The target was the Ner winged helix-turn-helix DNA-binding domain-containing protein from Acetobacteraceae.

Target sequence: MARKPCGMHPEDIKAEIRKRYGSLSSVSEQIGMGKNAISNIISRPDYSIAGEKKVAELLEREPYDVWPDRYHADGSPVSRVADRTPTRKVPADLRAKGAAA

Starting nanobody sequence: QVQLQESGGGLVQPGGSLRLSCAASGTILRRKSLGWYRQAPGKERELVASILKRDIIFYAESVEGRFTISRDNVKNTLYLQMNSLKPEDTAMYYCRDLLSGSWGQGTQVTVSS

Predicted starting complex, target first:
Amino acid sequence: MARKPCGMHPEDIKAEIRKRYGSLSSVSEQIGMGKNAISNIISRPDYSIAGEKKVAELLEREPYDVWPDRYHADGSPVSRVADRTPTRKVPADLRAKGAAA
Amino acid sequence: QVQLQESGGGLVQPGGSLRLSCAASGTILRRKSLGWYRQAPGKERELVASILKRDIIFYAESVEGRFTISRDNVKNTLYLQMNSLKPEDTAMYYCRDLLSGSWGQGTQVTVSS
């Protein structure tokens, strides 16, 4: 049976990024994200799948090797609790029916 | 003392290609985190592509698959190869040292039919 990787502890991830590239806020900007992005990616599993891929690239690892609990072995992300607030409005007739649930 | 000088801009038809260059003096670009930014009229400057220490590369979503950032250590030059250009790529393009914050002077790219 293939061995699941141990992953990286959040503080080890932060330390390695700082060692290689600089402060977390500076590196967040260098990869085209907001200044808090890397910190949020490390601490919040549901924050950004695209951001996790960028952080894994900075570490020169696959996302599964960094966060084995956030991914399946084939590299696909596990299901995440998404923001439950819709970004699209629900049609009025569906809202009326949905209110009965 | 690092100085950055862009070149290679111009007028091109949609679907065309350009290669931008950023020449540096006073440093070796291989060991720097560098980026290309662009600023269209009335818009803020936006990061287009970056190449970090250890040659880790990132692209803006709007240009991924069409633009390629690279550096040539023999010529000490940063490049941006721009393929499949669209009118919305029209902008002043700047290279930047991402740690020091230093900017080049910019080179105009205009894509018009």

All structures and binding effects described here were computed; none was measured.

## Variant 1: S50N/L98M

Binder residues were numbered sequentially along the chain. The first variant combined a substitution in CDR2, S50N, with one in CDR3, L98M. In the starting design, S50 hydrogen-bonded through its side chain to the backbone of the target's Q30, and L98 packed against the same glutamine. The S50N/L98M variant was predicted to grip the target less firmly than the starting design, which therefore remained the best. Both contacts survived in the model: N50 still bonded to the Q30 backbone and M98 still packed on Q30. The contacts therefore do not explain the decline.

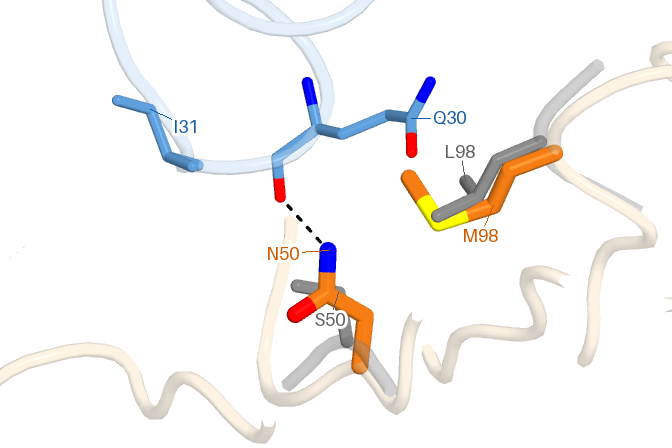
Close-up of S50N and L98M near target residues Q30 and I31, with old side chains in gray, new ones in orange and target residues in blue. Only one of the repeated predictions is pictured each time, with dashes for its possible hydrogen bonds; the discussion ignores those that don't recur across predictions.

## Variant 2: L52F/F58W

Both substitutions lay in CDR2 and enlarged a hydrophobic side chain. L52 packed on the target's Q30, while F58 covered a broader patch made up of I31, K54, E57 and L58. The L52F/F58W variant was predicted to bind the target far less tightly than the best design so far, and neither change was kept. No reliable arrangement of the complex emerged from the model, so the new contacts cannot be described. One possible reason is size: phenylalanine and tryptophan are both bulkier than the residues they replaced, and the site may not have had room for them.

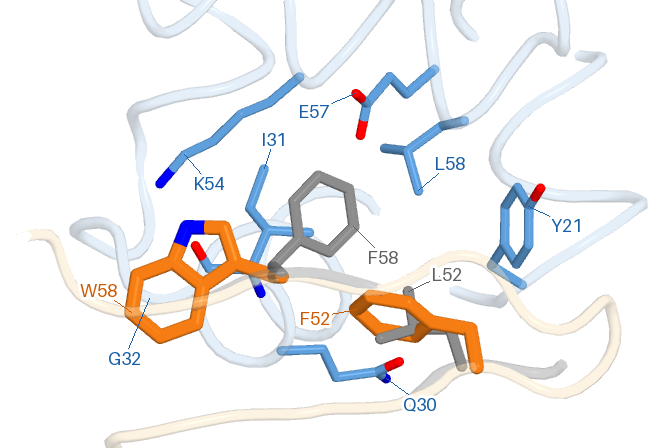
Close-up of L52F and F58W, with the variant laid onto the earlier design's pose, near target residues Y21, Q30, I31, G32, K54, E57 and L58.

## Variant 3: R54K/F58L

This variant kept the positive charge at position 54 and a hydrophobic residue at position 58, but changed the shape of both. R54 formed a salt bridge with the target's E60 and packed on R20 and Y21, although R20 placed a like charge nearby. F58 packed on I31, K54, E57 and L58. With R54K/F58L, affinity for the target was predicted to fall sharply, and the starting design stayed in place. The binding pose could not be modelled reliably. Leucine is smaller than phenylalanine and lacks its aromatic ring, so it may have covered the patch less well, but the effect of R54K cannot be separated from that of F58L.

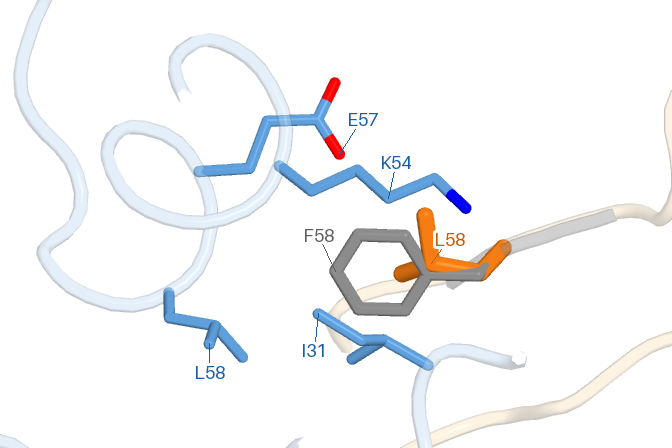
Close-up of F58L, with the variant laid onto the earlier design's pose, near target residues I31, K54, E57 and L58.

## Variant 4: I56L/I57L

Here two neighboring CDR2 isoleucines were replaced by leucine, an isomer with the same hydrophobic character but a different branching pattern. I56 packed on the target's E57 and L58, whereas I57 made only slight contact with E57. The computed affinity of I56L/I57L showed a large decline from the best design so far, which was left unchanged. L56 kept its packing on L58 and reached Y21, but no longer packed on E57; L57 still only grazed E57. The altered branching may have disturbed the local fit, though these modest contact changes do not account for so large a loss.

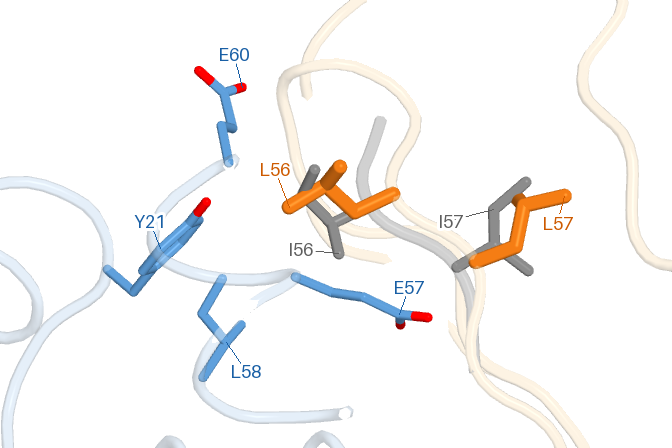
Close-up of I56L and I57L near target residues Y21, E57, L58 and E60.

## Variant 5: F58M/L99H

F58M exchanged an aromatic side chain for a flexible, unbranched one, and L99H placed a more polar residue in CDR3. F58 packed on the target's I31, K54, E57 and L58. L99 had only marginal contact with Y21, S26 and Q30. The F58M/L99H variant was predicted to grip the target about as firmly as the best design so far, and so did not replace it. M58 packed on the same four target residues as F58 had, and the binder's I56 gained packing on Y21. H99 made no lasting contact. Methionine is also hydrophobic and fairly large, which may be why it covered the patch adequately.

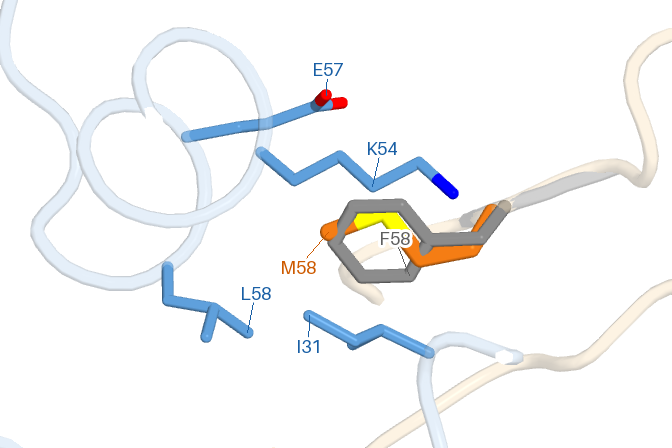
Close-up of F58M near target residues I31, K54, E57 and L58.

## Variant 6: I57L/F58Y

I57L was tested again, this time with F58Y, which adds a hydroxyl group to the aromatic ring. I57 lay at the edge of the interface, skimming the target's E57, while F58 packed on I31, K54, E57 and L58. The I57L/F58Y variant was predicted to bind the target much less tightly than the best design so far, and the starting design was retained. The model gave no dependable pose from which to read new contacts. The added hydroxyl may have been poorly suited to a patch that includes the hydrophobic residues I31 and L58, but the pairing leaves the share of each substitution unknown.

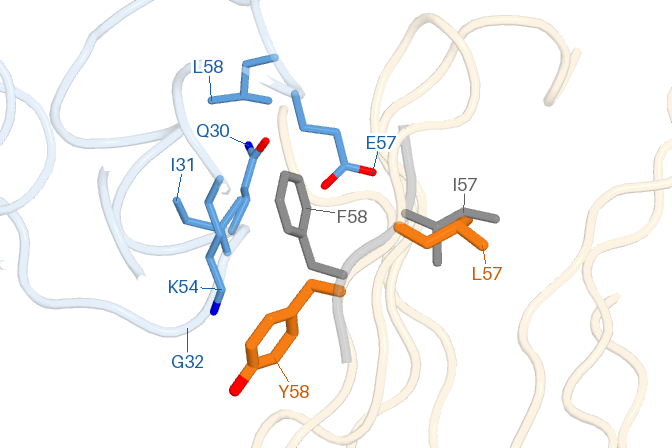
Close-up of I57L and F58Y near target residues Q30, I31, G32, K54, E57 and L58.

## Variant 7: R54G/F58Y

F58Y was next combined with R54G, which removed a whole side chain. R54 supplied the salt bridge to the target's E60 and packing on R20 and Y21; F58 packed on I31, K54, E57 and L58. With R54G/F58Y, affinity was predicted to decrease greatly, and neither substitution was carried forward. Again, the pose was too uncertain for contacts to be assigned. Glycine has no side chain with which to pair with E60, so the loss of that charge interaction is a plausible contributor.

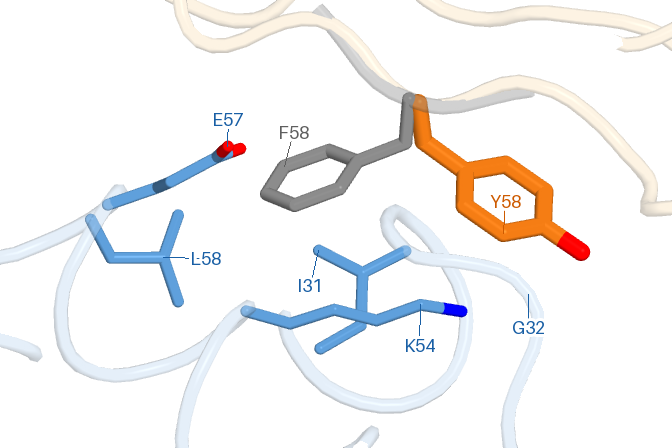
Close-up of F58Y, with the variant laid onto the earlier design's pose, near target residues I31, G32, K54, E57 and L58.

## Variant 8: K53R/L98Y

K53R, in CDR2, preserved a positive charge, and L98Y, in CDR3, replaced an aliphatic side chain with a larger aromatic one. K53 packed on the target's Y21 and L98 on Q30. The computed affinity of K53R/L98Y showed a large improvement over the best design so far, so both substitutions were carried forward. R53 still packed on Y21, while Y98 packed on both E29 and Q30. Elsewhere in the binder, L47 gained packing on G32 and I56 on Y21. The larger tyrosine may have covered more of the target's surface, although the variant does not separate its effect from that of K53R.

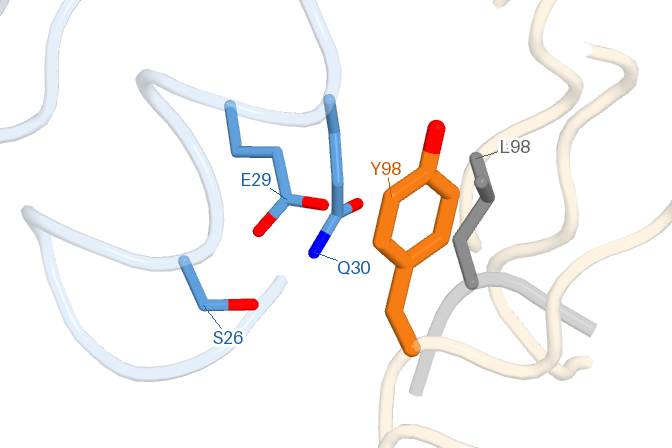
Close-up of L98Y near target residues S26, E29 and Q30.

## Variant 9: R53A/R54G

Starting from the K53R/L98Y design, this variant removed two adjacent positive charges from CDR2. R53 packed on the target's Y21, and R54 made the salt bridge to E60 while packing on R20 and Y21. The R53A/R54G variant was predicted to grip the target far less firmly than the best design so far, which remained in use. A53 still touched Y21, but G54 had no lasting contact. I56 packed on L58 instead of Y21, and L47 lost its packing on G32. The missing charge partner for E60 probably mattered, though R53A may also have contributed.

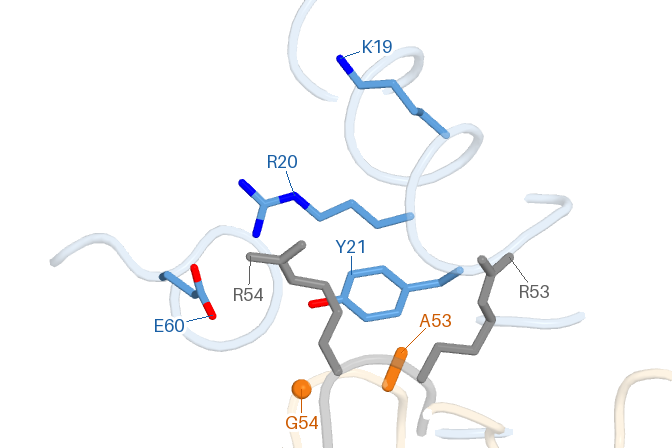
Close-up of R53A and R54G near target residues K19, R20, Y21 and E60.

## Variant 10: S50V/I56K

S50V replaced a small polar residue with a hydrophobic one, and I56K did the reverse, placing a charged residue where a hydrophobic one had been. S50 hydrogen-bonded to the backbone of the target's Q30, and I56 packed on Y21 and E57. The S50V/I56K variant was predicted to bind the target much less tightly than the best design so far, and was set aside. No trustworthy pose was obtained. Valine's side chain cannot form a hydrogen bond, so the link to Q30 would have been lost, which may explain part of the decline.

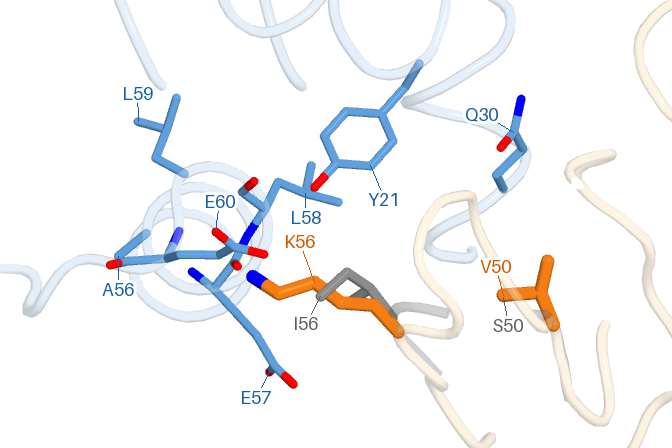
Close-up of S50V and I56K, with the variant laid onto the earlier design's pose, near target residues Y21, Q30, A56, E57, L58, L59 and E60.

## Variant 11: R54G/F58Y

This pair, previously tested on the starting design, was now tested alongside R53 and Y98. The two original residues had kept their roles: R54 bridged to the target's E60 and packed on R20 and Y21, and F58 packed on I31, K54, E57 and L58. With R54G/F58Y, affinity was again predicted to drop sharply, and the best design so far was unchanged. The model once more failed to settle on a clear pose. Loss of the positive charge opposite E60 remains a reasonable explanation in this background too, with F58Y a possible second cause.

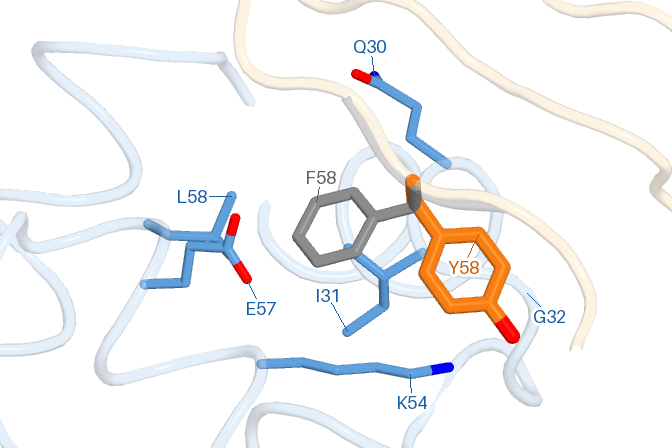
Close-up of F58Y, with the variant laid onto the earlier design's pose, near target residues Q30, I31, G32, K54, E57 and L58.

## Variant 12: S50D/L52F

S50D introduced a negative charge, and L52F a larger, aromatic side chain. S50 hydrogen-bonded to the backbone of the target's Q30; L52 packed on Y21 and Q30. The computed affinity of S50D/L52F showed a large decline from the best design so far, and neither substitution was adopted. The interface could not be modelled with any certainty. Both new side chains are larger than the originals, so crowding near Q30 is one possible cause.

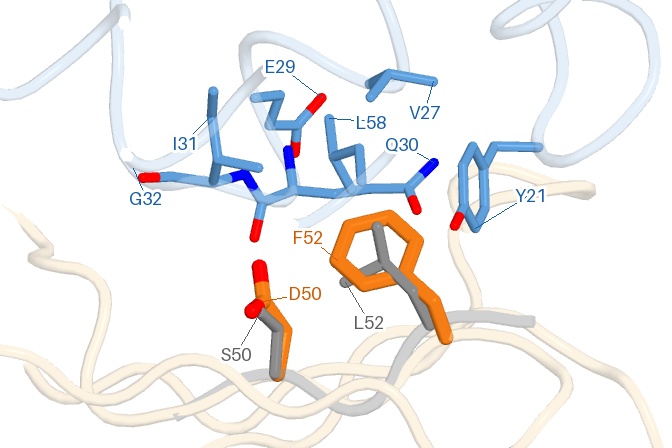
Close-up of S50D and L52F, with the variant laid onto the earlier design's pose, near target residues Y21, V27, E29, Q30, I31, G32 and L58.

## Variant 13: S50G/R53T

Both substitutions shortened side chains in CDR2. S50 held its hydrogen bond to the backbone of the target's Q30, and R53 packed on Y21. The S50G/R53T variant was predicted to grip the target far less firmly than the best design so far, which was kept. The new contacts remain unknown because the pose was unreliable. Glycine lacks the hydroxyl that bonded to Q30, and threonine is shorter than arginine and uncharged; either loss could have weakened binding.

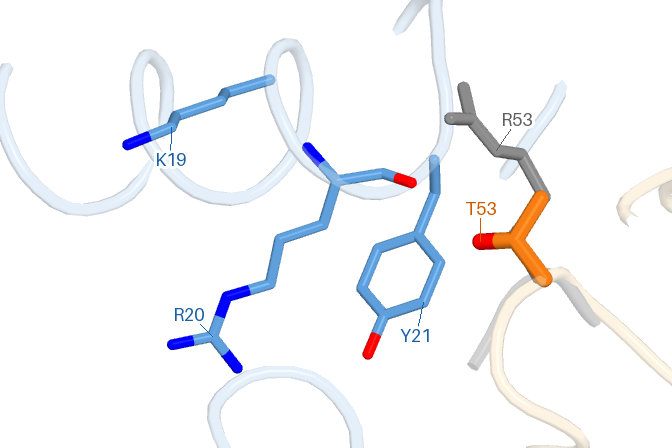
Close-up of R53T, with the variant laid onto the earlier design's pose, near target residues K19, R20 and Y21.

## Variant 14: R53L/F58Y

R53L exchanged a charged side chain for a hydrophobic one and was joined by F58Y. R53 packed on the target's Y21, and F58 on I31, K54, E57 and L58. The R53L/F58Y variant was predicted to bind the target much less tightly than the best design so far, and it was not carried forward. This time contacts could be read, but the binder had shifted. L53 still packed on Y21, whereas Y58 packed on I31 and G32, leaving K54, E57 and L58. L47 also lost its packing on G32. Tyrosine's added polarity may have suited the original patch poorly.

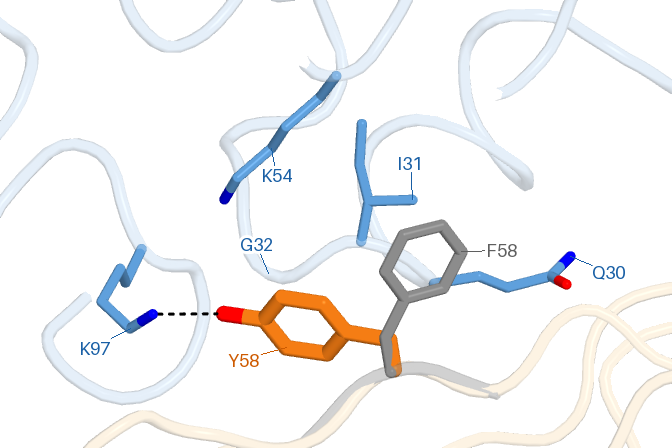
Close-up of F58Y, with the old binder laid onto the new pose, near target residues Q30, I31, G32, K54 and K97.

## Variant 15: R54G/Y98F

R54G was paired with Y98F, which removed only the hydroxyl group from the CDR3 tyrosine. R54 formed the salt bridge to the target's E60 and packed on R20 and Y21; Y98 packed on E29 and Q30. With R54G/Y98F, affinity was predicted to decrease greatly, and the best design so far stood. F98 packed on the same two residues as Y98, but G54 made no lasting contact, and L47 no longer packed on G32. The clearest change was thus the loss of the R54 contacts, including its charge pairing, although Y98F cannot be excluded as a contributor.

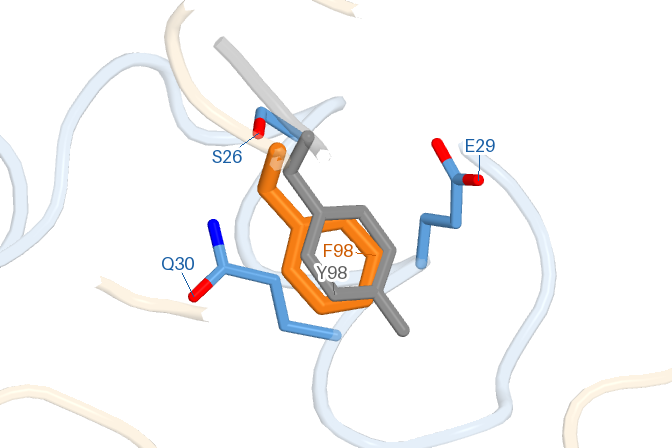
Close-up of Y98F near target residues S26, E29 and Q30.

## Variant 16: S33Q/R53K

S33Q placed a longer polar side chain in CDR1, and R53K restored the lysine found in the starting design. S33 hydrogen-bonded to the target's Q30, and R53 packed on Y21. The computed affinity of S33Q/R53K showed a clear improvement over the best design so far, and both substitutions were carried forward. Q33 kept a hydrogen bond to Q30, added one to the backbone of Y21 and packed on Y21. K53 still packed on Y21, while L47 lost its contact with G32. The longer glutamine, able to reach both target residues, is the likelier source of the gain, though the two substitutions were not tested apart.

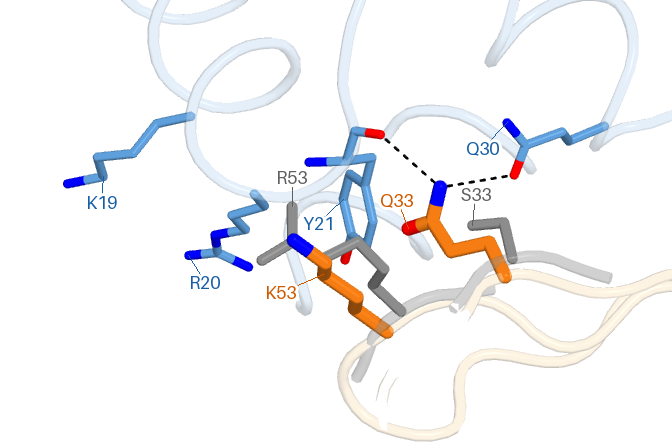
Close-up of S33Q and R53K near target residues K19, R20, Y21 and Q30.

## Variant 17: L52I/Y98F

Working from the S33Q/R53K design, this variant made two conservative changes. L52 packed on the target's Y21 and Q30, and Y98 now packed on Q30 alone. The L52I/Y98F variant was predicted to grip the target far less firmly than the best design so far, which was retained. I52 and F98 each kept the contacts of the residue they replaced, but R54 lost its packing on R20 and Y21. Isoleucine's different branching may have disturbed the neighboring fit, but the contacts do not show which substitution was responsible.

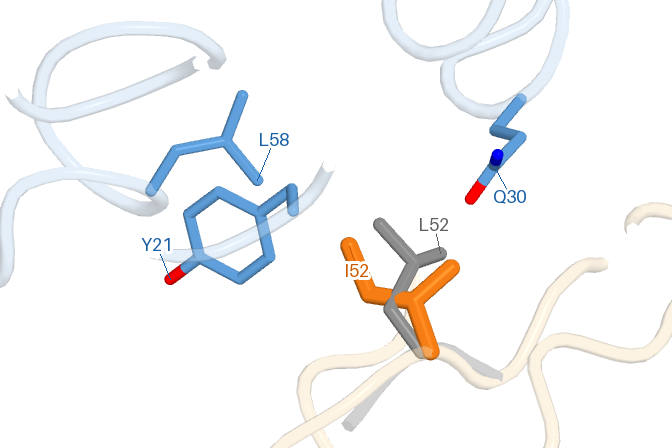
Close-up of L52I, with the old binder laid onto the new pose, near target residues Y21, Q30 and L58.

## Variant 18: L52H/R54H

Two histidines were introduced into CDR2. L52 packed on the target's Y21 and Q30, while R54 formed its salt bridge with E60 and packed on R20, Y21 and E60. The L52H/R54H variant was predicted to bind the target much less tightly than the best design so far, and neither histidine was kept. No pose could be assigned with confidence. Histidine is more polar than leucine and, at neutral pH, mostly uncharged, unlike arginine, so it may have served poorly at both positions.

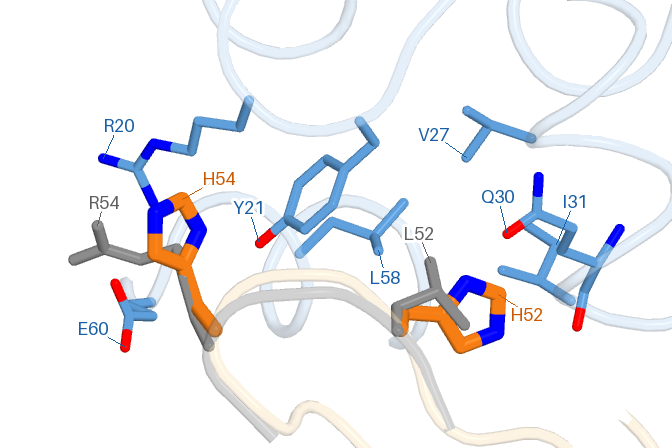
Close-up of L52H and R54H, with the variant laid onto the earlier design's pose, near target residues R20, Y21, V27, Q30, I31, L58 and E60.

## Variant 19: R54W/I56R

This variant removed the positive charge at position 54 and introduced one at position 56. R54 bridged to the target's E60 and packed on R20, Y21 and E60; I56 packed on E57. With R54W/I56R, affinity was predicted to fall sharply, and the best design so far was unchanged. The modelled pose was again too uncertain to interpret. Tryptophan is neutral and cannot replace arginine's charge pairing with E60, which may account for some of the loss.

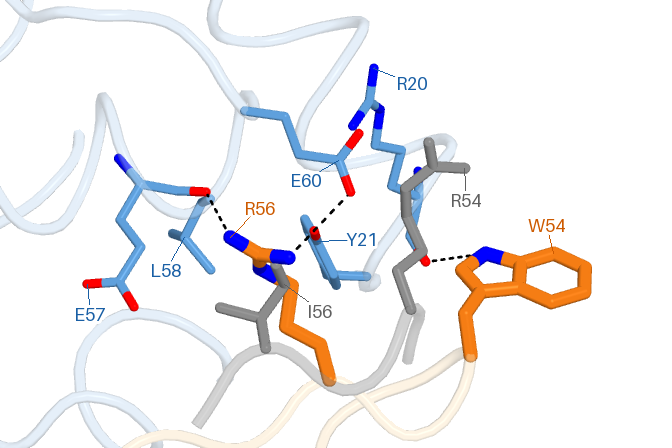
Close-up of R54W and I56R near target residues R20, Y21, E57, L58 and E60.

## Final design

The best design overall was the one reached with S33Q/R53K. Because position 53 had returned to lysine, it differed from the starting nanobody only by S33Q and L98Y. It was predicted to bind far more tightly than the start, with a confidently modelled interface.

Final nanobody sequence: QVQLQESGGGLVQPGGSLRLSCAASGTILRRKQLGWYRQAPGKERELVASILKRDIIFYAESVEGRFTISRDNVKNTLYLQMNSLKPEDTAMYYCRDYLSGSWGQGTQVTVSS

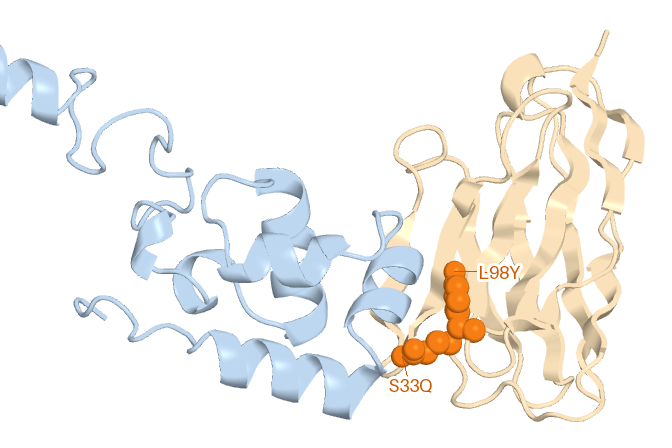
The whole final complex, with the target in pale blue, the binder in pale orange and the side chains that differ from the start shown as orange spheres.

## What this target wants from a binder

The predictions favored a CDR2 that combines hydrophobic packing with one well-placed positive charge, supported by CDR1 and CDR3. At position 54, arginine paired with the target's E60, and every variant that replaced it, whether with lysine, glycine, histidine or tryptophan, was predicted to be far worse. Each carried a second substitution, so the case for arginine is strong but not isolated.

At position 58, a large hydrophobic side chain suited the patch formed by I31, K54, E57 and L58. Phenylalanine served well, and methionine appeared to be tolerated; variants with tyrosine, tryptophan or leucine all fared much worse, always alongside another change. Leucine at 52 and isoleucine at 56 are best kept, since even closely similar hydrophobic replacements coincided with large predicted losses. Serine at 50 is also the safest choice, for its hydrogen bond to the Q30 backbone, although asparagine kept that bond in a variant that still declined.

Position 53 accepted lysine or arginine in the improved designs, while alanine, threonine and leucine appeared only in weaker ones. At position 33, glutamine's reach to Y21 and Q30 was favored, and at position 98, tyrosine's packing on Q30. Phenylalanine at 98 kept similar packing but appeared only in weaker pairs, so the value of the tyrosine hydroxyl remains unsettled. Overall, the predictions advise against removing the charge at 54, placing a charge at 56, or reshaping the hydrophobic contacts at 52 and 58 without testing each change alone.